# Shaping a minibinder against a Burkholderia CoA-binding protein

## The starting design and how it sits

The starting design is an 86-residue minibinder modelled against a CoA-binding protein from Burkholderia. All structures and outcomes here come from computation, and none has been measured by experiment.

Target sequence: MTAISTDEVLRKILKRDCVIAVVGLSDKRYRPSYEAAAYMQQNGNRIVPLNSLLAATTVRGEPVHASLADARAALAAQGVEIGMVGVFRKSADLPPVADAAIKIAARSVWLQLGVVHGADAGKARAAGLDFVADRCVKIEHRRLFA

Starting binder sequence: MRVRIENELLFDVLIPIFWPDDIKVERTEDGELYYIVDPSVSEETRRRAFRRAEEALRRHGYDYLIEELRRHREEVEREVRRLERR

In silico complex, binder last:
């Protein structure tokens, strides 16, 4: 079996998973979640903001949901499924995110640059999800599709 | 009270790396990129954050940006000292 390069995996995820739940999406322009979400939205992806503190508000024209489960339920009513779970929370808050991504049957989990969690990688992959850590989705998209 | 960032890739690395220490880097409406000097951020916190940024550049193959990062750090420290002198 020939090893698949990291770039091939990243391209697969970025082409396939165009409905992106953004865990920890901020309404503050200086936050990494906002910069990445704005970029991905401008490049044809749908952004699904998650932030319990901002629930029932709107960020970048999208309703903010309190949880992945709430977002999934709302999107299911529209016939839309979440593909990627993008995580912009600090590493200390990570443990439930892999479980939630598995529960909603997401296809990938993407942890932002500077966010690492080895234990979640094993769990996500054993459940059949693609798992990326310590990479900025904006940087990788620009590098791979520019 | 801000210090210009010239390279967009460097900016994109700094946002997530600086965020845990509440260090702000921002894009203006006209697209210019800045480090925002905040007097409440200690020298120790800045040193730690810039070290983490350098480490991130190395592990992702952006070693060619390290000299620029170090010059930017020097400029930030000069601006901090200028503000401390009133």

The binder lays its first helix across the target. At one end, the binder's Glu8 and Asp12 form salt bridges with the target's Lys138 and Arg142. In the middle, the binder's Val13, Pro16 and Ile17 meet the target's Leu113, and at the far end the binder's Trp19 rests among target loops. From helix 2, the binder's Arg59 and His60 reach the target's Asp134, while Glu26, on strand 2, lies against the target's Tyr30.

Each new design is built from the best one so far, called the current lead, and compared with it. Replacements always refer to the binder.

## Helix 1 and the flanking helices

If W19L goes into the binder, is the modelled complex more or less stable? Much less stable. The binder's Trp19, in helix 1, spreads against the target's Arg31, Pro32, Phe88, Arg89 and Lys90, and with leucine no reliable binding position emerges. A broad indole ring can cover proline and the long stems of basic side chains, a surface that leucine is probably too small to span.

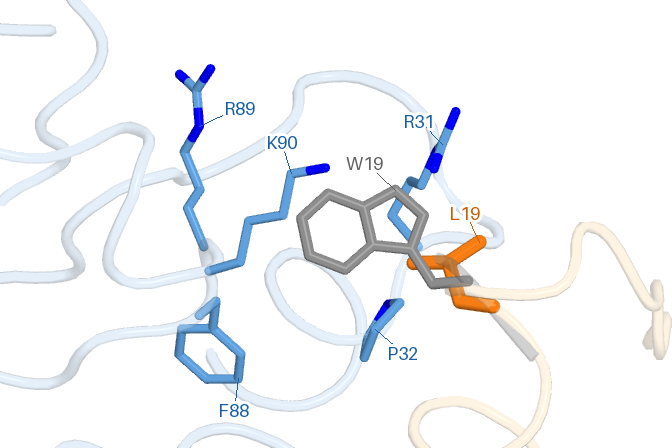
W19L beside the target's Arg31, Pro32, Phe88, Arg89 and Lys90, with the old side chain gray, the new one orange and target residues blue. Each close-up shows one of several predicted models, with close polar atoms joined by dashes; the text counts only contacts that most of the models share.

Does the design with D12A, E26Y and Y62K retain less predicted affinity than the current lead? Yes, far less, and its placement becomes uncertain. Alanine cannot make the salt bridges from the binder's Asp12 to the target's Lys138 and Arg142. Lys62 also brings positive charge to helix 3, where tyrosine grazed the target's Ile139 and Arg143. Either could hurt, as could the new ring facing the target's Tyr30.

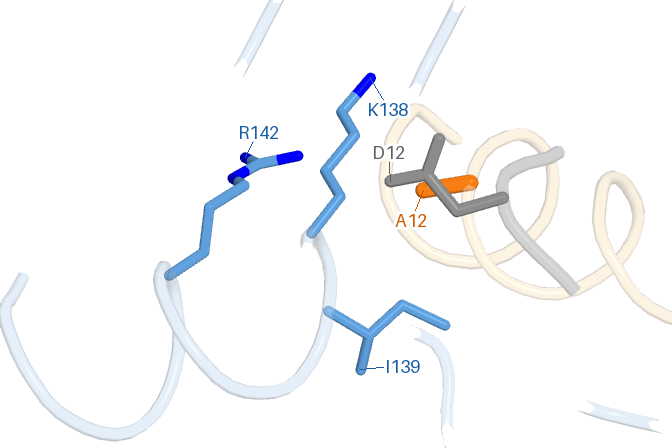
D12A near the target's Lys138, Ile139 and Arg142, with the variant overlaid on the earlier design's pose.

Would D12E, E26Y and R59K together compromise the binder's hold? Yes, severely, according to the prediction, which finds no dependable arrangement. The binder keeps its charges at positions 12 and 59, but glutamate is longer than aspartate and lysine lacks arginine's flat, forked tip. The salt bridges to the target's Lys138, Arg142 and Asp134 may need exact geometry, though E26Y could also contribute.

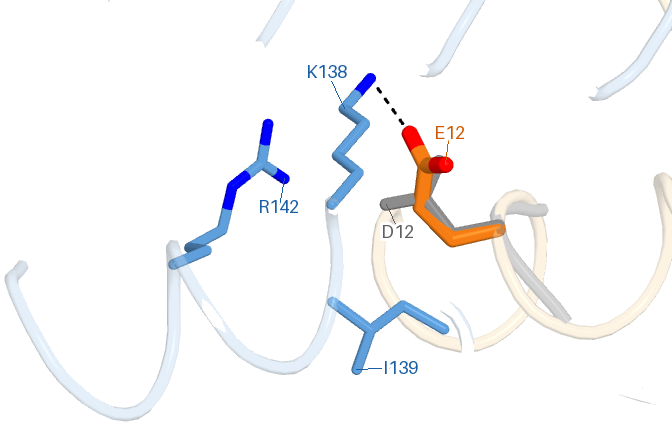
D12E with the target's Lys138, Ile139 and Arg142.

Does the Y62F design lose affinity for the target? Yes, a loss is predicted. The binder's Tyr62 only brushes the target's Ile139 and Arg143, whereas phenylalanine settles against Ile139. The contacts do not explain the decline, although the hydroxyl may suit this partly charged edge.

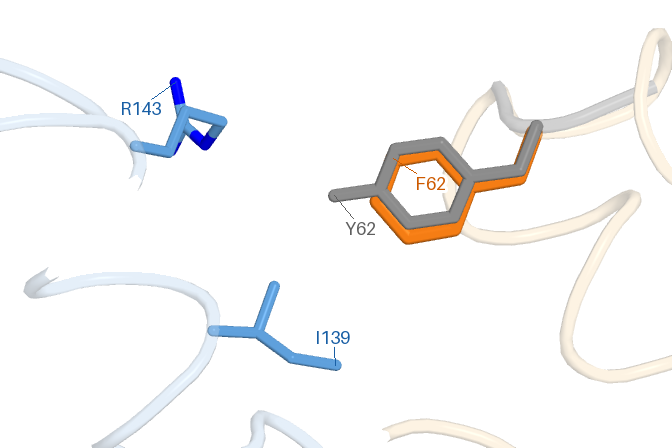
Y62F next to the target's Ile139 and Arg143.

In which direction do F11L, V13I and I15L push predicted binding? Sharply downward, leaving no trustworthy model of the complex. In the current lead, these helix 1 residues touch the target's Glu35, Leu113, and Pro32 with Glu35, respectively. All three stay hydrophobic, so shape probably matters here, but no single replacement can be blamed.

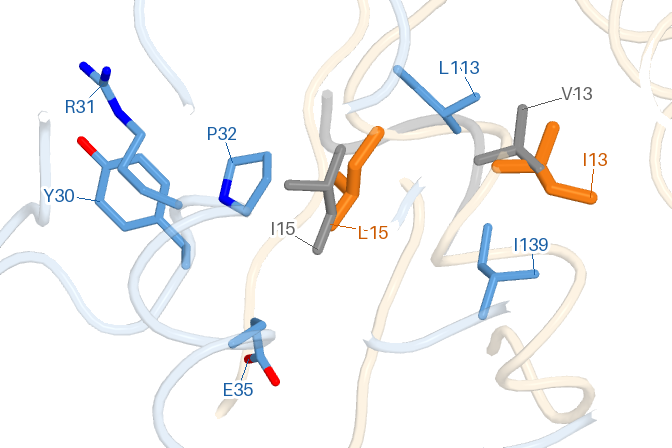
V13I and I15L among the target's Tyr30, Pro32, Glu35, Leu113 and Ile139.

Would the R59T design be a stronger or a weaker candidate? Much weaker, the prediction suggests, with no settled position on the target. The binder's Arg59 forms a salt bridge with the target's Asp134. Short, neutral threonine offers neither the reach nor the charge, which points to that bridge as an anchor.

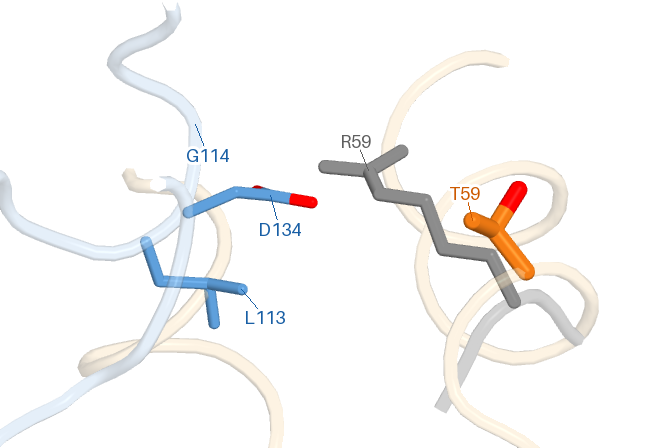
R59T near the target's Leu113, Gly114 and Asp134, with the variant superimposed on the earlier design's pose.

With P16R in the binder, is the computed complex more or less stable? Far less stable, and the binder cannot be placed with confidence. Its Pro16 nestles against the target's Pro32, Gln112 and Leu113. A long, charged arginine probably finds too little room in this central spot.

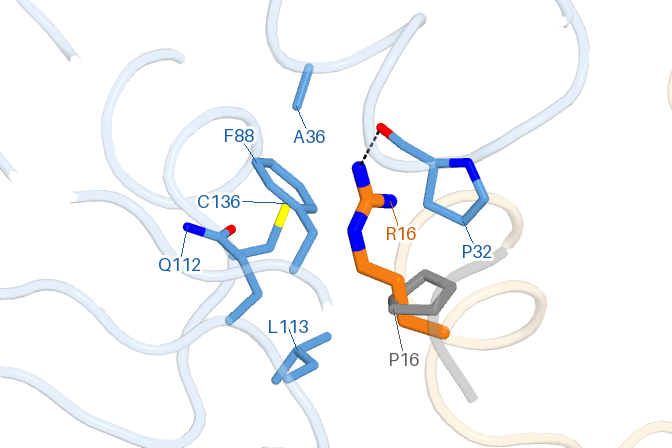
P16R amid the target's Pro32, Phe88, Gln112, Leu113 and Cys136.

## Strand 2 and the neighbouring contacts

Does the design with E26F, T28G and L83F retain less predicted affinity than the current lead? No, it holds more, and it becomes the current lead with all three replacements. The binder's Phe26 lies against the target's Tyr30, as glutamate did, putting an uncharged ring beside an aromatic partner. Positions 28 and 83 make no lasting target contact before or after, but might act through the binder's fold. The credit cannot be divided.

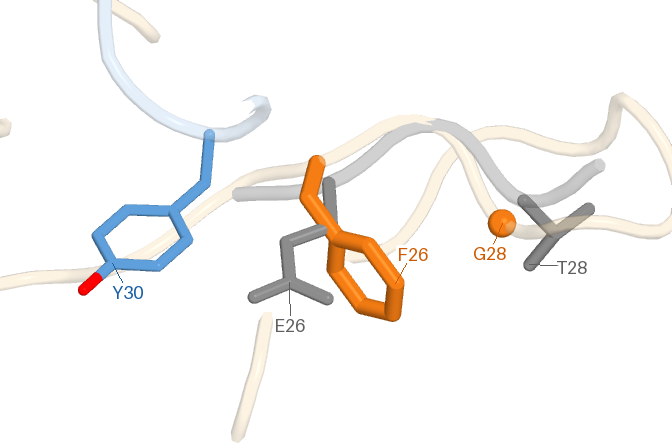
E26F and T28G, shown with the target's Tyr30.

Would E8D, V13S and I15M compromise the binder's hold? Yes, the predicted hold weakens greatly, and no convincing binding mode remains. A shorter acid at binder position 8 may struggle to reach the target's Lys138 and Arg142. Serine removes a hydrophobic partner for the target's Leu113, and flexible methionine replaces the branched isoleucine beside the target's Pro32 and Glu35. Any of these could contribute.

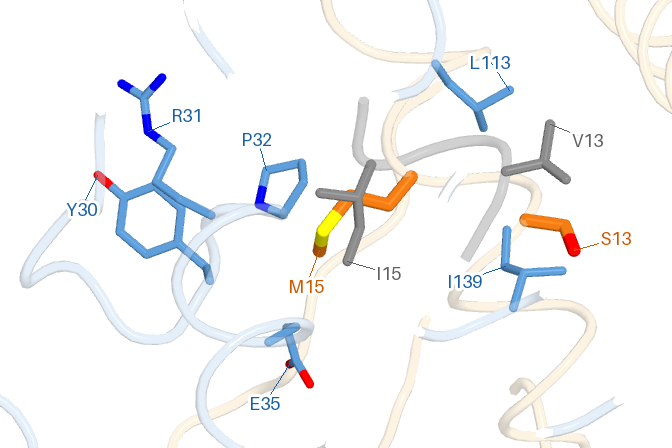
I15M and V13S among the target's Tyr30, Pro32, Glu35, Leu113 and Ile139.

Does the design with E8S, I15V and R27K lose affinity? Yes, its modelled affinity falls. The binder's Ser8 hydrogen-bonds to the target's Arg142 in place of glutamate's salt bridges, and Lys27 gives up arginine's bridge to the target's Glu35. The binder's Val15 still touches the target's Pro32 and Glu35, while its Phe11 leaves Glu35 and its Pro20 gains the target's Lys90. The lost charge pairs are a plausible cause.

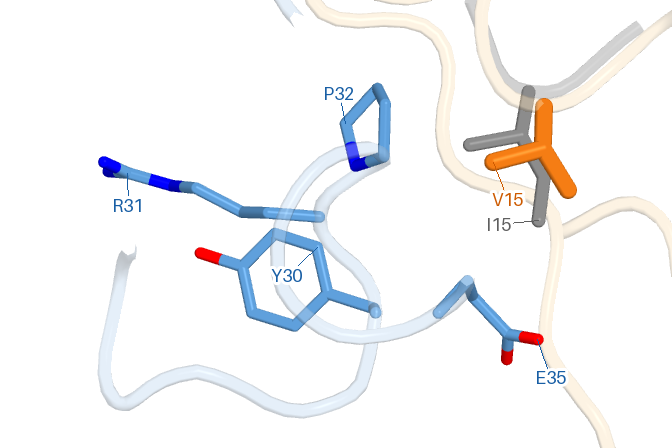
I15V beside the target's Tyr30, Arg31, Pro32 and Glu35.

Which way do W19Q, P20W and F26V move predicted binding? Downward. The binder's Gln19 keeps only the target's Pro32, while the new loop residue Trp20 takes over the target's Arg89 and Lys90. The binder's Val26 still meets the target's Tyr30, but its His60 slips off the target's Leu113. A tryptophan one position along apparently cannot make up for the other changes.

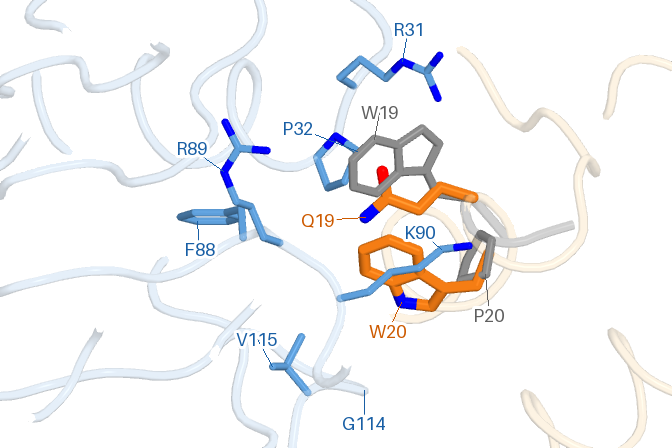
W19Q and P20W with the target's Arg31, Pro32, Phe88, Arg89 and Lys90.

Would the F26N design be a stronger or a weaker candidate? Neither; it is predicted to be about equivalent, and the current lead keeps Phe26. Asparagine also rests against the target's Tyr30, so a ring seems unnecessary here. The earlier gain may instead reflect the removal of glutamate, or the accompanying T28G and L83F.

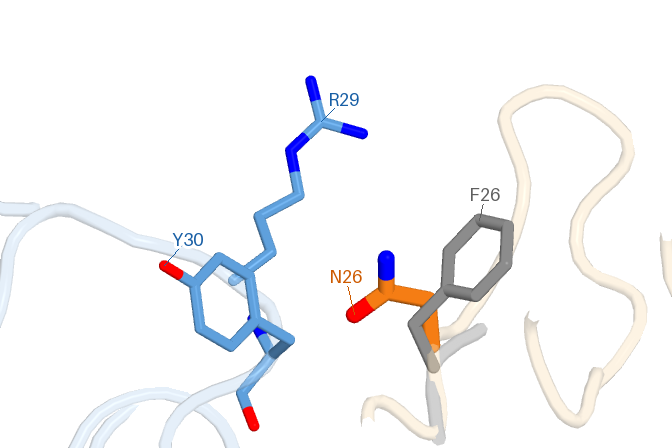
F26N next to the target's Arg29 and Tyr30.

## The contacts around the target's Leu113 and Asp134

If R59M goes into the binder, is the modelled complex more or less stable? Much less stable, with no clear docking position. Methionine has much of arginine's length but cannot form its salt bridge with the target's Asp134. Together with R59T, this suggests that the charged tip is what counts.

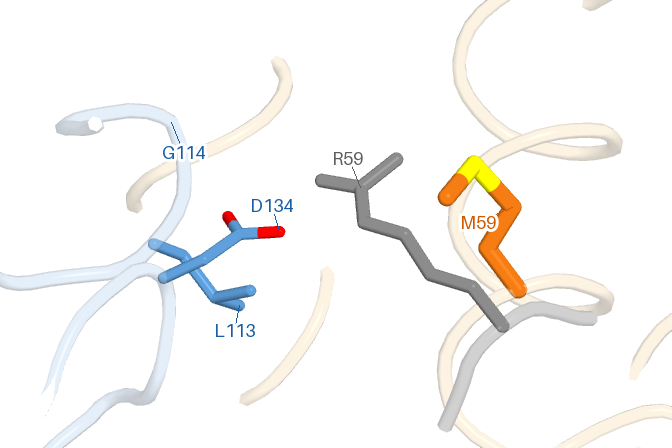
R59M near the target's Leu113, Gly114 and Asp134.

Does the P16A design retain less predicted affinity than the current lead? No, it holds more, and takes over as the current lead. The binder's Ala16 keeps proline's contacts with the target's Gln112 and Leu113 but leaves Pro32. The binder's Ile15 meanwhile trades the target's Glu35 for Tyr30. Alanine is small and restores a backbone hydrogen-bond donor, so it may let helix 1 seat more comfortably.

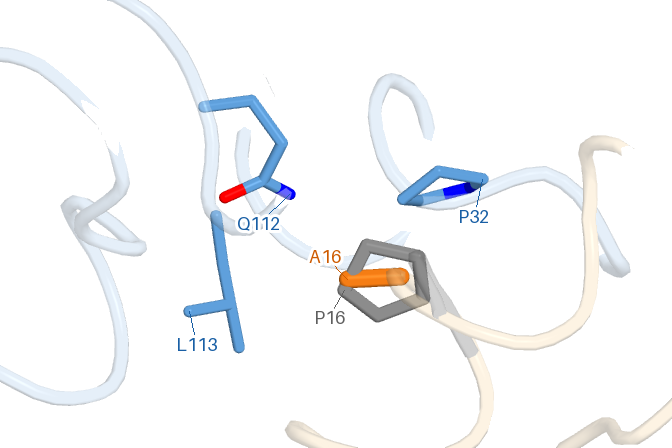
P16A with the target's Pro32, Gln112 and Leu113.

Would D12N, R59N and Y62F compromise the binder's hold? Yes, the computed hold is far weaker. The binder's Asn12 makes a hydrogen bond to the target's Lys138 where there was a salt bridge, Asn59 loses the target's Asp134, and Phe62 stays against the target's Ile139. The binder's His60 also loses a hydrogen bond to Asp134, and its Glu8 and Ala16 loosen from the target's Arg142 and Gln112. Neutral amides seem poor substitutes for these charges, though Y62F was also unfavorable alone.

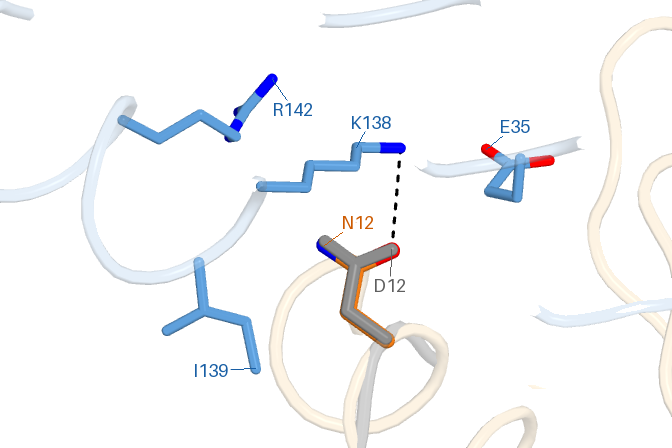
D12N beside the target's Glu35, Lys138, Ile139 and Arg142.

## Helix 1 against the target's loops

Does the design with W19L, L33M and D63E lose affinity? Yes, it is expected to bind less tightly. Where the binder's Trp19 covered the target's Arg31, Pro32, Arg89 and Lys90, leucine just grazes Lys90. The binder's Ile15 regains the target's Glu35, but its Ala16 loses the target's Gln112. Positions 33 and 63 have no steady contact either way, so W19L, already costly alone, is the likeliest cause.

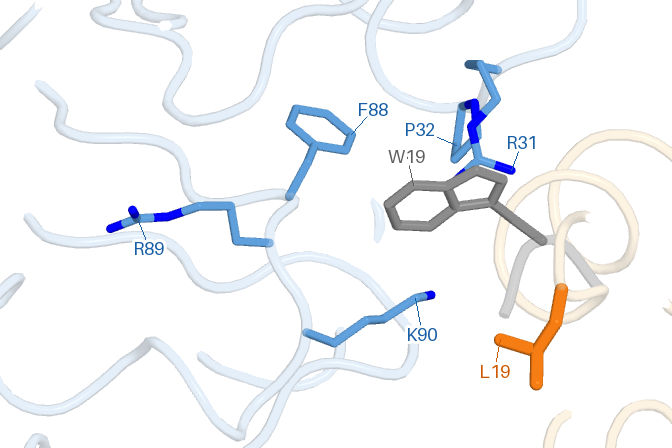
W19L among the target's Arg31, Pro32, Phe88, Arg89 and Lys90.

In which direction does W19M push predicted binding? Downward. Of tryptophan's partners, methionine retains only the target's Lys90. The binder's Ala16, Ile17 and Phe26 also lose the target's Gln112, Leu113 and Tyr30, respectively, which suggests that the indole helps position the wider interface.

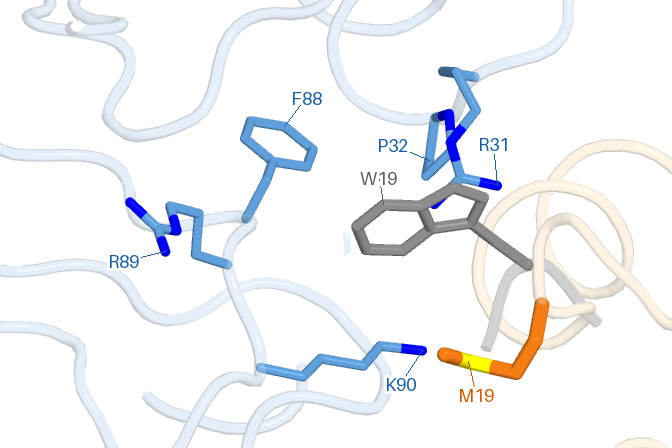
W19M with the target's Arg31, Pro32, Phe88, Arg89 and Lys90.

Would the design with F11W, A16E and R59Q be a stronger or a weaker candidate? Far weaker, by prediction. The binder's Glu16 adds hydrogen bonds to the target's Gln112 and Leu113 backbone and reaches its Cys136. However, the binder's Trp11 only skims the target's Glu35, Gln59 makes no salt bridge with the target's Asp134, and Glu8 loses its bridge to the target's Lys138. The new bonds may not repay these losses and the cost of enclosing a charge.

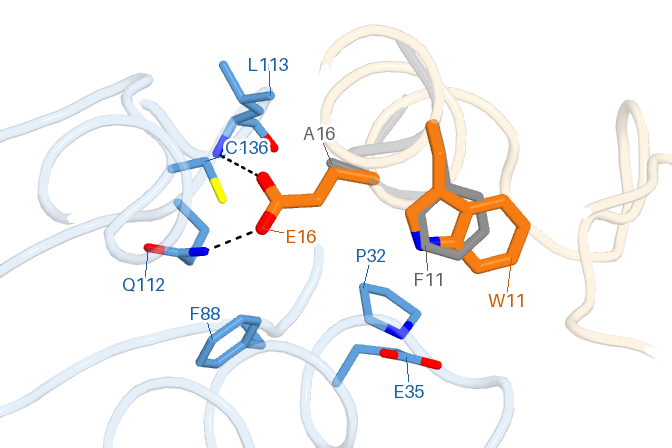
A16E and F11W near the target's Pro32, Glu35, Gln112, Leu113 and Cys136.

## What this target wants from a binder

The best design overall carries P16A, E26F, T28G and L83F, and is predicted to bind far better than the starting design.

Final binder sequence: MRVRIENELLFDVLIAIFWPDDIKVFRGEDGELYYIVDPSVSEETRRRAFRRAEEALRRHGYDYLIEELRRHREEVEREVRRFERR

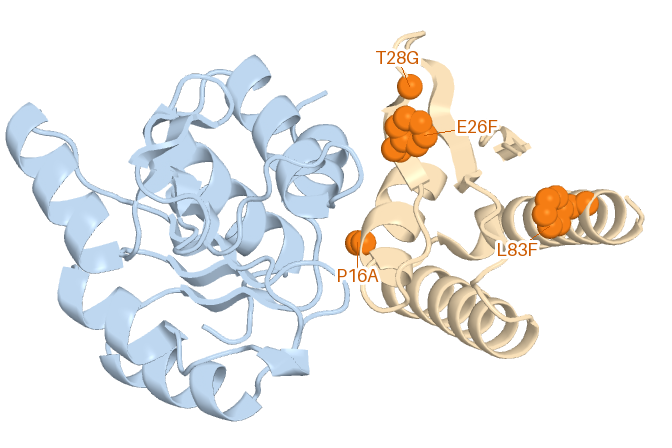
The final complex, with the target pale blue, the binder pale orange and the side chains that differ from the start as orange spheres.

The predictions favor a binder with tryptophan at position 19, spanning the target's Arg31, Pro32, Arg89 and Lys90, and arginine at 59, paired with the target's Asp134 alongside the binder's His60. They prefer a small residue at 16, with alanine the best tried against the target's Gln112 and Leu113, and tyrosine over phenylalanine at 62. Position 26, beside the target's Tyr30, accepts phenylalanine or asparagine about equally.

Less certainly, because these positions changed only in combination, the predictions favor keeping the binder's Glu8 and Asp12 opposite the target's Lys138 and Arg142, its Arg27 opposite the target's Glu35, and the hydrophobic shapes of its Phe11, Val13 and Ile15. They argue against shrinking position 19, neutralizing position 59, placing a long charged side chain at 16, or assuming that a chemically similar residue will fit equally well.